The target is the carbohydrate-binding protein AWN (CUB domain) from the pig, Sus scrofa.

Target sequence: CGGVLRDPPGKIFNSDGPQKDCVWTIKVKPHFHVVLAIPPLNLSCGKEYVELLDGPPGSEIIGKICGGISLVFRSSSNIATIKYLRTSGQRASPFHIYYYAD

Starting binder sequence: SSWLRNVNLPEFFAVVLLATADSGGPEVRRARARVESGELSPGSARDLRELRRLLERVARRAPEDADIISVALAVIDEEIAYLERNQ

Predicted structure:
Amino acid sequence: CGGVLRDPPGKIFNSDGPQKDCVWTIKVKPHFHVVLAIPPLNLSCGKEYVELLDGPPGSEIIGKICGGISLVFRSSSNIATIKYLRTSGQRASPFHIYYYAD
Amino acid sequence: SSWLRNVNLPEFFAVVLLATADSGGPEVRRARARVESGELSPGSARDLRELRRLLERVARRAPEDADIISVALAVIDEEIAYLERNQ
Repeated sequence: CGGVLRDPPGKIFNSDGPQKDCVWTIKVKPHFHVVLAIPPLNLSCGKEYVELLDGPPGSEIIGKICGGISLVFRSSSNIATIKYLRTSGQRASPFHIYYYAD
Repeated sequence: SSWLRNVNLPEFFAVVLLATADSGGPEVRRARARVESGELSPGSARDLRELRRLLERVARRAPEDADIISVALAVIDEEIAYLERNQ
């Protein structure tokens, strides 16, 4: 799970696996921005969540999601990061997040 | 509200229609071309309702696209509400 993604448009897919934490970093061409289209996520609140970062790993966290509303986010630079985290023993909920360069 | 800030809606819908083109076929490909040309405009509540009906049809026959379509439907509904409030 996770990795660096450089080929917009595309999607990430989360599924159950051995890792608790998955990190996707989306990098687009300079002077473009990453747009994330996030469908409602049916995550187990308190046990798993998604963090959205405006930039590479370690950047400002701009959103923390476990719930079920649609979101569209545009990064301030050419990089955005999606982190998925869960507690030990929690099965990972499947989901997609879509991205493109703007 | 803030979730649509700085998003170019014609570009957003063109991307959604591209992502659903395999399931939606010629109807979706035509709609994408019309969005890209400006013939079908997210600045028009009428055109947004046309997009809504199209995407609902695609979602019914292609459950694999339901996630991205649900995002697009939420965007459509918020934009129609905005346009009709400001008319």

Nothing here is measured: all structures and outcomes are computed predictions.

## Trial 1: Position 68

Problem: With the starting binder as the baseline, what does I to M at position 68, in helix 4, do?

Solution: Predicted affinity falls sharply. The binder's I68 rests against target Y98, whereas the methionine variant has no reliable placement on the target. A compact, branched side chain may suit that ring better than a long, flexible one.

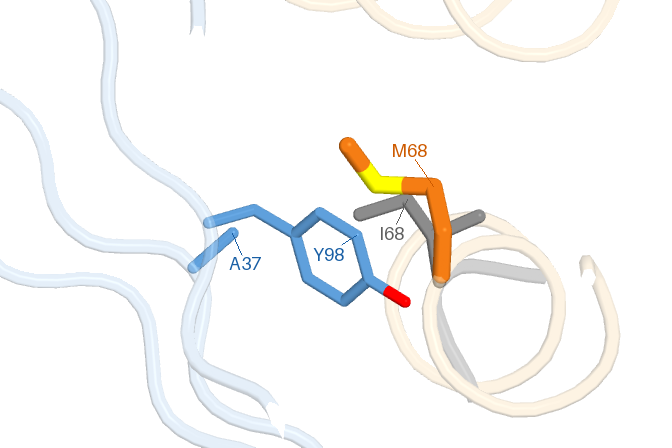
I to M at position 68, with the old side chain gray, the new one orange, and target A37 and Y98 blue. Throughout, dashed lines are the polar contacts of just the one model drawn; a bond that most other predictions lack is treated as absent in the text.

## Trial 2: Position 75

Problem: How does V to Y at position 75, further along helix 4, fare?

Solution: The variant is predicted to bind far worse. Valine only grazes target V72, yet tyrosine leaves the binding arrangement uncertain. A light contact need not mean spare room, and the large ring may not fit.

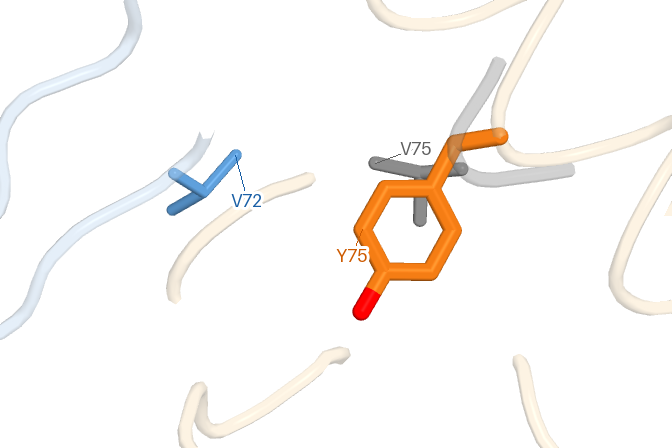
V to Y at position 75, beside target V72.

## Trial 3: Position 71

Problem: V to L at position 71 adds one carbon to a helix 4 side chain. What follows?

Solution: This substitution is expected to reduce affinity greatly. Valine nestles among target A37, I38, P39 and S70, but no convincing complex emerges with leucine. Since both are hydrophobic, size or shape is the likely difficulty.

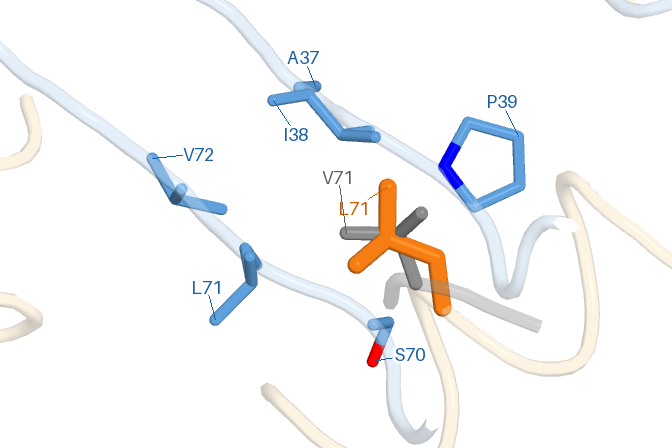
V to L at position 71, among target A37, I38, P39 and S70.

## Trial 4: Position 12

Problem: What comes of F to M at position 12, in helix 1?

Solution: The result is far inferior by the score. Phenylalanine lies against target V72 and Y100, and with methionine the binder's placement becomes doubtful. The broad, rigid ring probably supplies packing that a thin chain cannot.

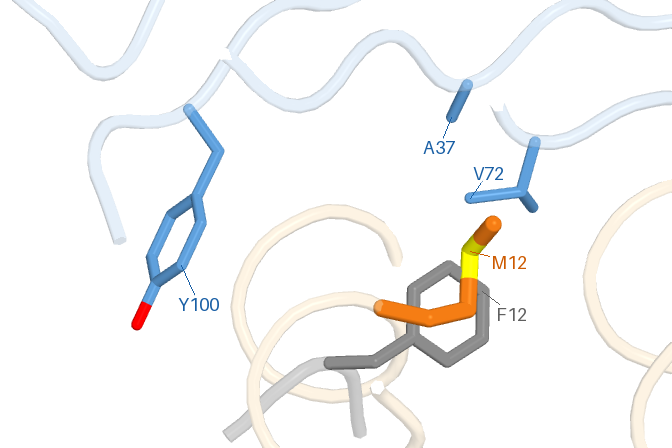
F to M at position 12, with target A37, V72 and Y100.

## Trial 5: Position 71

Problem: V to S at position 71 puts a small, polar residue in helix 4. How does the design respond?

Solution: Predicted affinity falls steeply. With serine replacing the valine that touches target A37, I38, P39 and S70, the binder cannot be placed with confidence. Taken with leucine, this suggests that the site needs both nonpolar character and a particular size.

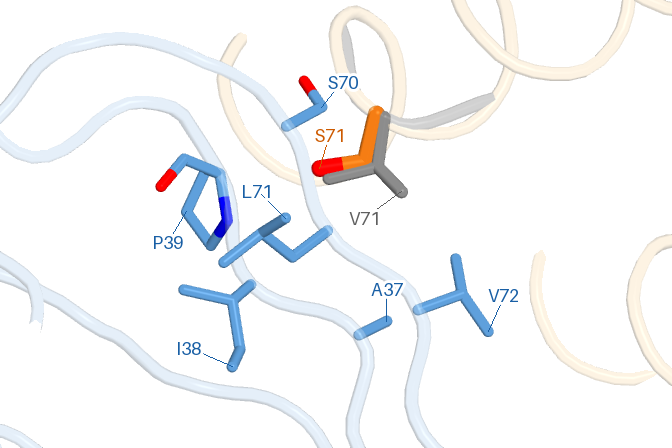
V to S at position 71, overlaid on the earlier design's pose, near target A37, I38, P39 and S70.

## Trial 6: Position 68

Problem: What happens when I to W at position 68 brings a large aromatic group to helix 4?

Solution: Tryptophan is predicted to diminish binding, though less severely than methionine. Isoleucine's contact with target Y98 gives way to a complex too uncertain to interpret. Both replacements are longer and lack branching next to the backbone, so isoleucine's shape may be what matters.

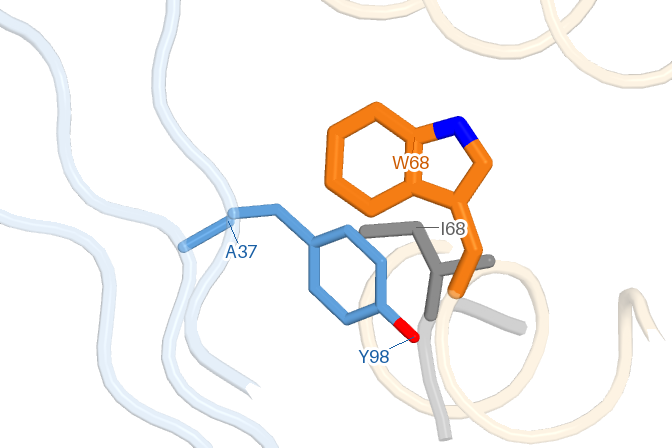
I to W at position 68, alongside target A37 and Y98.

## Trial 7: Position 67

Problem: D to L at position 67 trades a charge in helix 4 for a hydrocarbon. What is the effect?

Solution: The design is predicted to bind much worse, so the starting binder remains the baseline. Aspartate sits against target P39, while the leucine variant finds no dependable docking position. Leucine might seem a natural partner for proline, so that contact alone does not explain the loss.

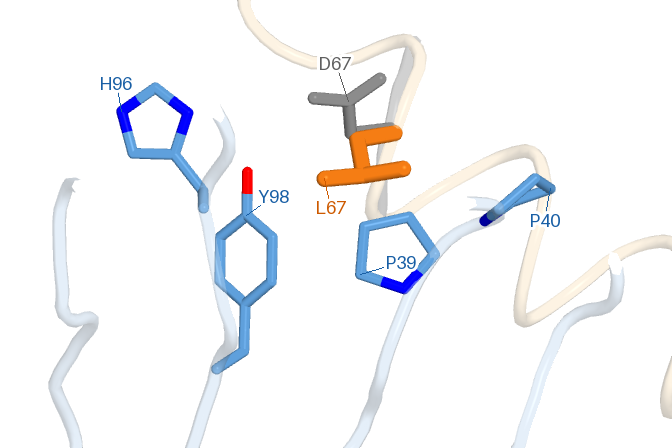
D to L at position 67, overlaid on the earlier design's pose, with target P39, P40, H96 and Y98.

## Trial 8: Position 2

Problem: What does S to V at position 2, in strand 1, change?

Solution: Predicted affinity rises sharply, and this variant becomes the baseline. Serine has no consistent partner, but valine meets target S70. The binder's W3 and R5 both gain backbone-to-backbone hydrogen bonds with target V72, and R5 also leans on target F73.

In exchange, binder N6 loses its backbone hydrogen bond to target R74, and binder F12 and V71 lose touch with target Y100 and A37, respectively. Valine favors an extended backbone, so it plausibly helps the binder's strand pair with the target's.

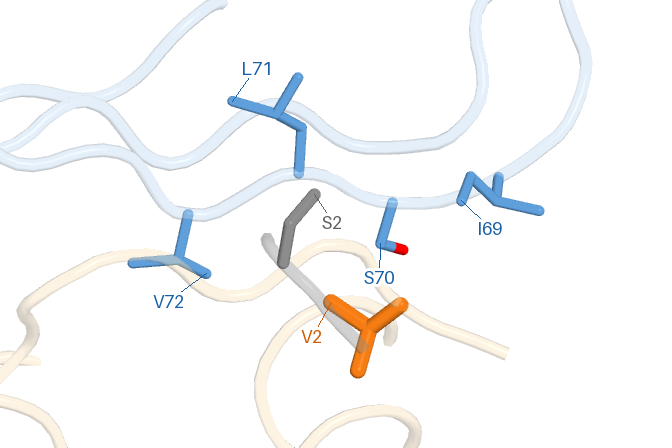
S to V at position 2, with the old binder overlaid on the new pose, along target I69, S70, L71 and V72.

## Trial 9: Position 6

Problem: How does the loop after strand 1 respond to N to Y at position 6?

Solution: The substitution is expected to reduce affinity substantially, and asparagine stays. It lies against target R74, whereas the tyrosine variant has no trustworthy bound arrangement. Asparagine may permit a loop shape that the bulkier residue disfavors.

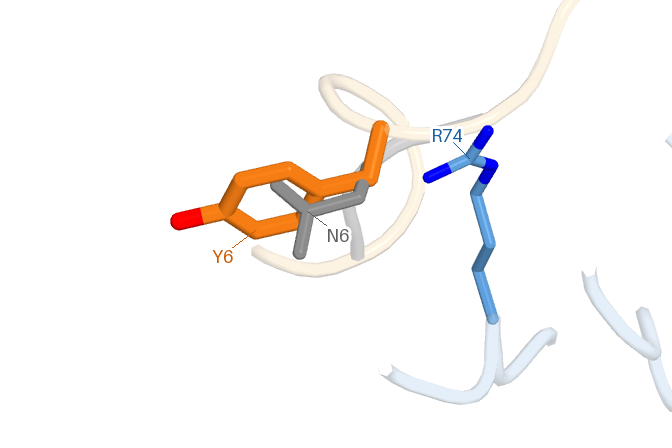
N to Y at position 6, next to target R74.

## Trial 10: Position 2

Problem: Back in strand 1, what is the outcome of V to W at position 2?

Solution: Tryptophan is inferior by the score, so valine is kept. The side chain's contact moves from target S70 to F73. Binder W3 and R5 lose their backbone hydrogen bonds to target V72, and binder L4 loses its contact there.

Some contacts appear: binder W3 and F12 touch target V72 and Y100, respectively, and binder N6 regains its hydrogen bond to target R74. These apparently cannot make up for the strand pairing, which valine supports better than either serine or tryptophan.

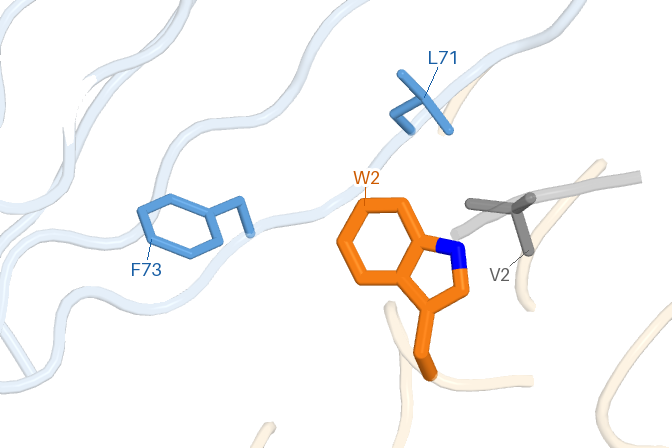
V to W at position 2, with the old binder overlaid on the new pose, near target L71 and F73.

## Trial 11: Position 11

Problem: E to K at position 11 reverses a charge in helix 1. Which way does the prediction go?

Solution: Lysine is predicted to boost binding greatly and joins the baseline. Glutamate sits against target D102, putting two negative charges close together. Lysine instead lies against target Y100, and binder D67 gains a hydrogen bond to target Y98. Relief of repulsion is a likely cause, perhaps helped by lysine's long hydrocarbon stem meeting the aromatic ring.

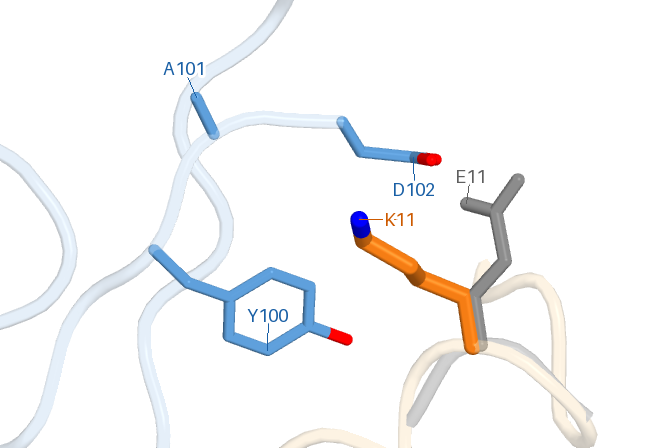
E to K at position 11, with target Y100, A101 and D102.

## Trial 12: Position 19

Problem: What does A to M at position 19, further along helix 1, do?

Solution: This substitution is expected to enhance affinity, and it is carried forward. Alanine makes no lasting contact with the target, while methionine reaches target Y98. The longer, nonpolar chain probably helps by covering aromatic surface beyond alanine's reach.

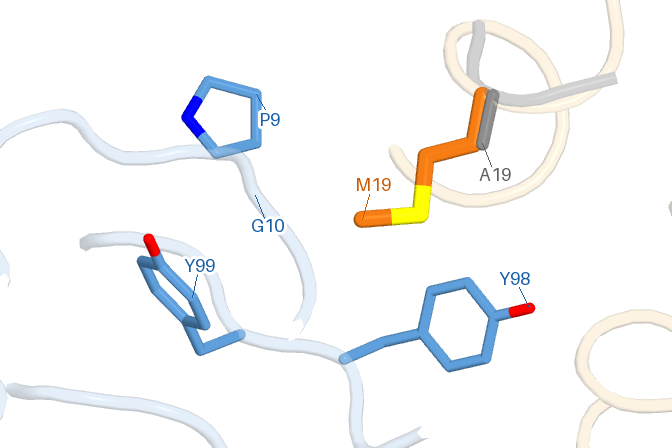
A to M at position 19, near target P9, G10, Y98 and Y99.

## Trial 13: Position 64

Problem: How does E to F at position 64, in helix 4, compare with the baseline?

Solution: Predicted affinity is essentially unchanged, and the baseline keeps glutamate. Both side chains merely brush target Y98, which may be why such different chemistry matters so little.

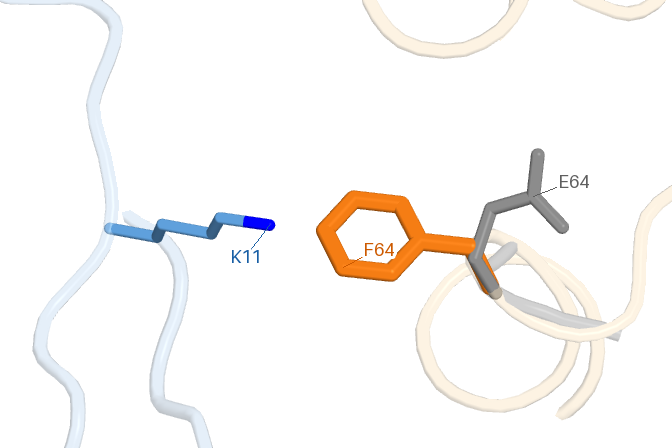
E to F at position 64, shown with the target's own K11.

## Trial 14: Position 3

Problem: W to F at position 3 puts a smaller aromatic group on strand 1. What results?

Solution: The two designs are about level by the score, so tryptophan remains. Either residue contacts target L71 and forms backbone hydrogen bonds with target S70 and V72. The smaller ring seems sufficient for the packing, and the hydrogen bonds use no side-chain atoms.

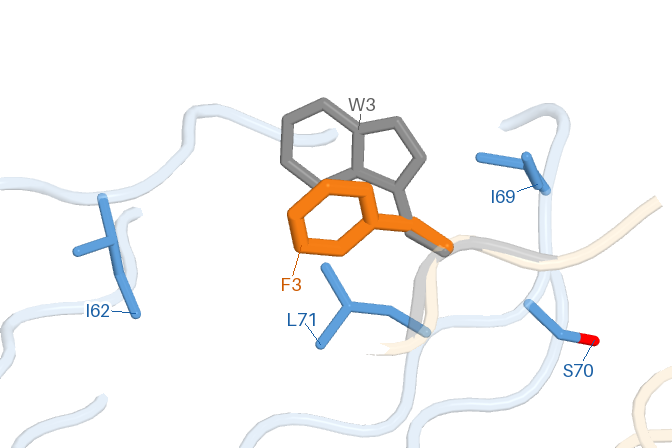
W to F at position 3, beside target I62, I69, S70 and L71.

## Trial 15: Position 71

Problem: What happens in helix 4 with V to F at position 71?

Solution: The variant is predicted to bind far worse and is set aside. In the baseline, valine touches target P39 and S70, and phenylalanine adds target A37 and V72. Binder V15 and L18 also reach target P9, and binder D67 gains a hydrogen bond to target H96.

However, binder V2 leaves target S70, and binder W3 loses its backbone hydrogen bonds to target S70 and V72. The ring appears to shift the binder at the expense of strand pairing. As with leucine and serine, the result points to a site fitted to valine.

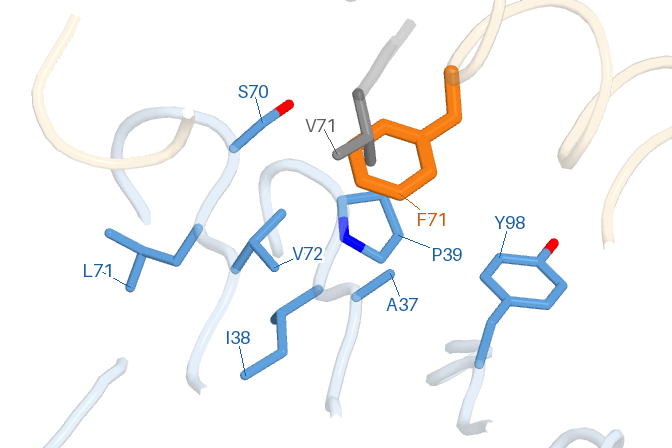
V to F at position 71, among target A37, P39, S70 and V72.

## Trial 16: Position 15

Problem: What does lengthening a helix 1 side chain, with V to L at position 15, bring?

Solution: Predicted affinity falls, and valine is retained. Leucine keeps valine's contact with target Y100 and adds target P9. Meanwhile, binder K11 leaves target Y100 and forms a salt bridge with target D102. Leucine may crowd lysine off the ring, and an exposed salt bridge may be poor compensation.

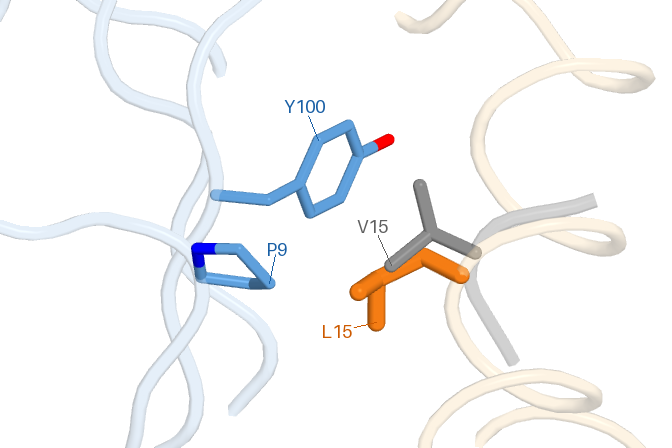
V to L at position 15, with target P9 and Y100.

## Trial 17: Position 8

Problem: N to D at position 8 adds a negative charge to the loop before helix 1. How does it fare?

Solution: The variant is predicted to bind about as well as the baseline, which stays in place. Asparagine only skims target D102, and aspartate puts a like charge near it. The contacts do not show why this is tolerated here when it seems costly at position 11.

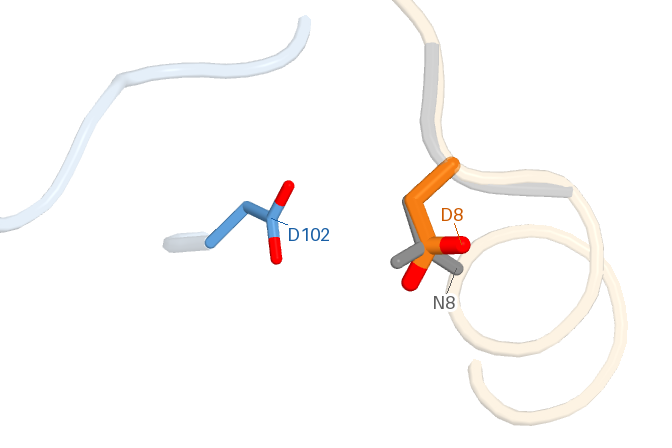
N to D at position 8, near target D102.

## What the predictions favor

The best design overall comes from trial 12 and is predicted to bind far better than the start. It combines S to V at position 2, E to K at position 11 and A to M at position 19, and its interface is modelled with confidence.

Final binder sequence: SVWLRNVNLPKFFAVVLLMTADSGGPEVRRARARVESGELSPGSARDLRELRRLLERVARRAPEDADIISVALAVIDEEIAYLERNQ

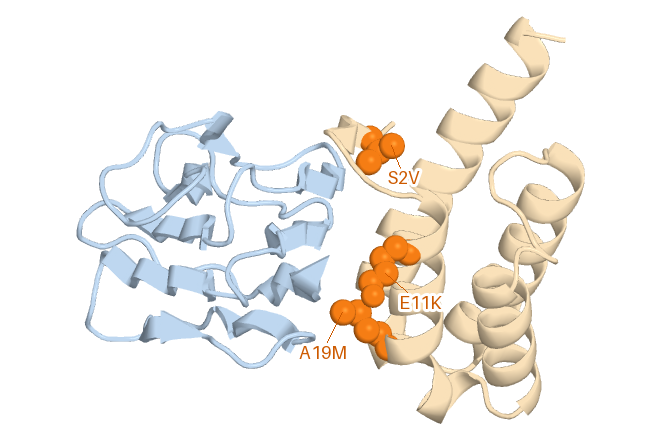
The whole final complex, with the target pale blue, the binder pale orange and the side chains that differ from the start as orange spheres.

The predictions favor a binder that pairs a strand with the target's, using the backbones of binder W3 and R5 to form hydrogen bonds along target S70, V72 and R74. Valine is the best residue tried at position 2, and either tryptophan or phenylalanine serves at position 3. Binder L4 and V7 cover target V72, while asparagine is preferred to tyrosine at position 6.

They also favor covering two of the target's tyrosines. Target Y100 takes lysine at binder position 11, an aromatic ring at 12 and a compact valine at 15. Target Y98 takes a long methionine at 19, a branched isoleucine at 68 and a hydrogen-bonding aspartate at 67. Against target P39 and S70, position 71 does best with small, nonpolar valine.

The predictions argue against glutamate at binder position 11, leucine at 67, methionine at 12, longer side chains at 68, and anything bulkier than valine among the residues tried at 2, 15, 71 and 75. Extra contacts are a poor trade when they cost the strand its backbone hydrogen bonds.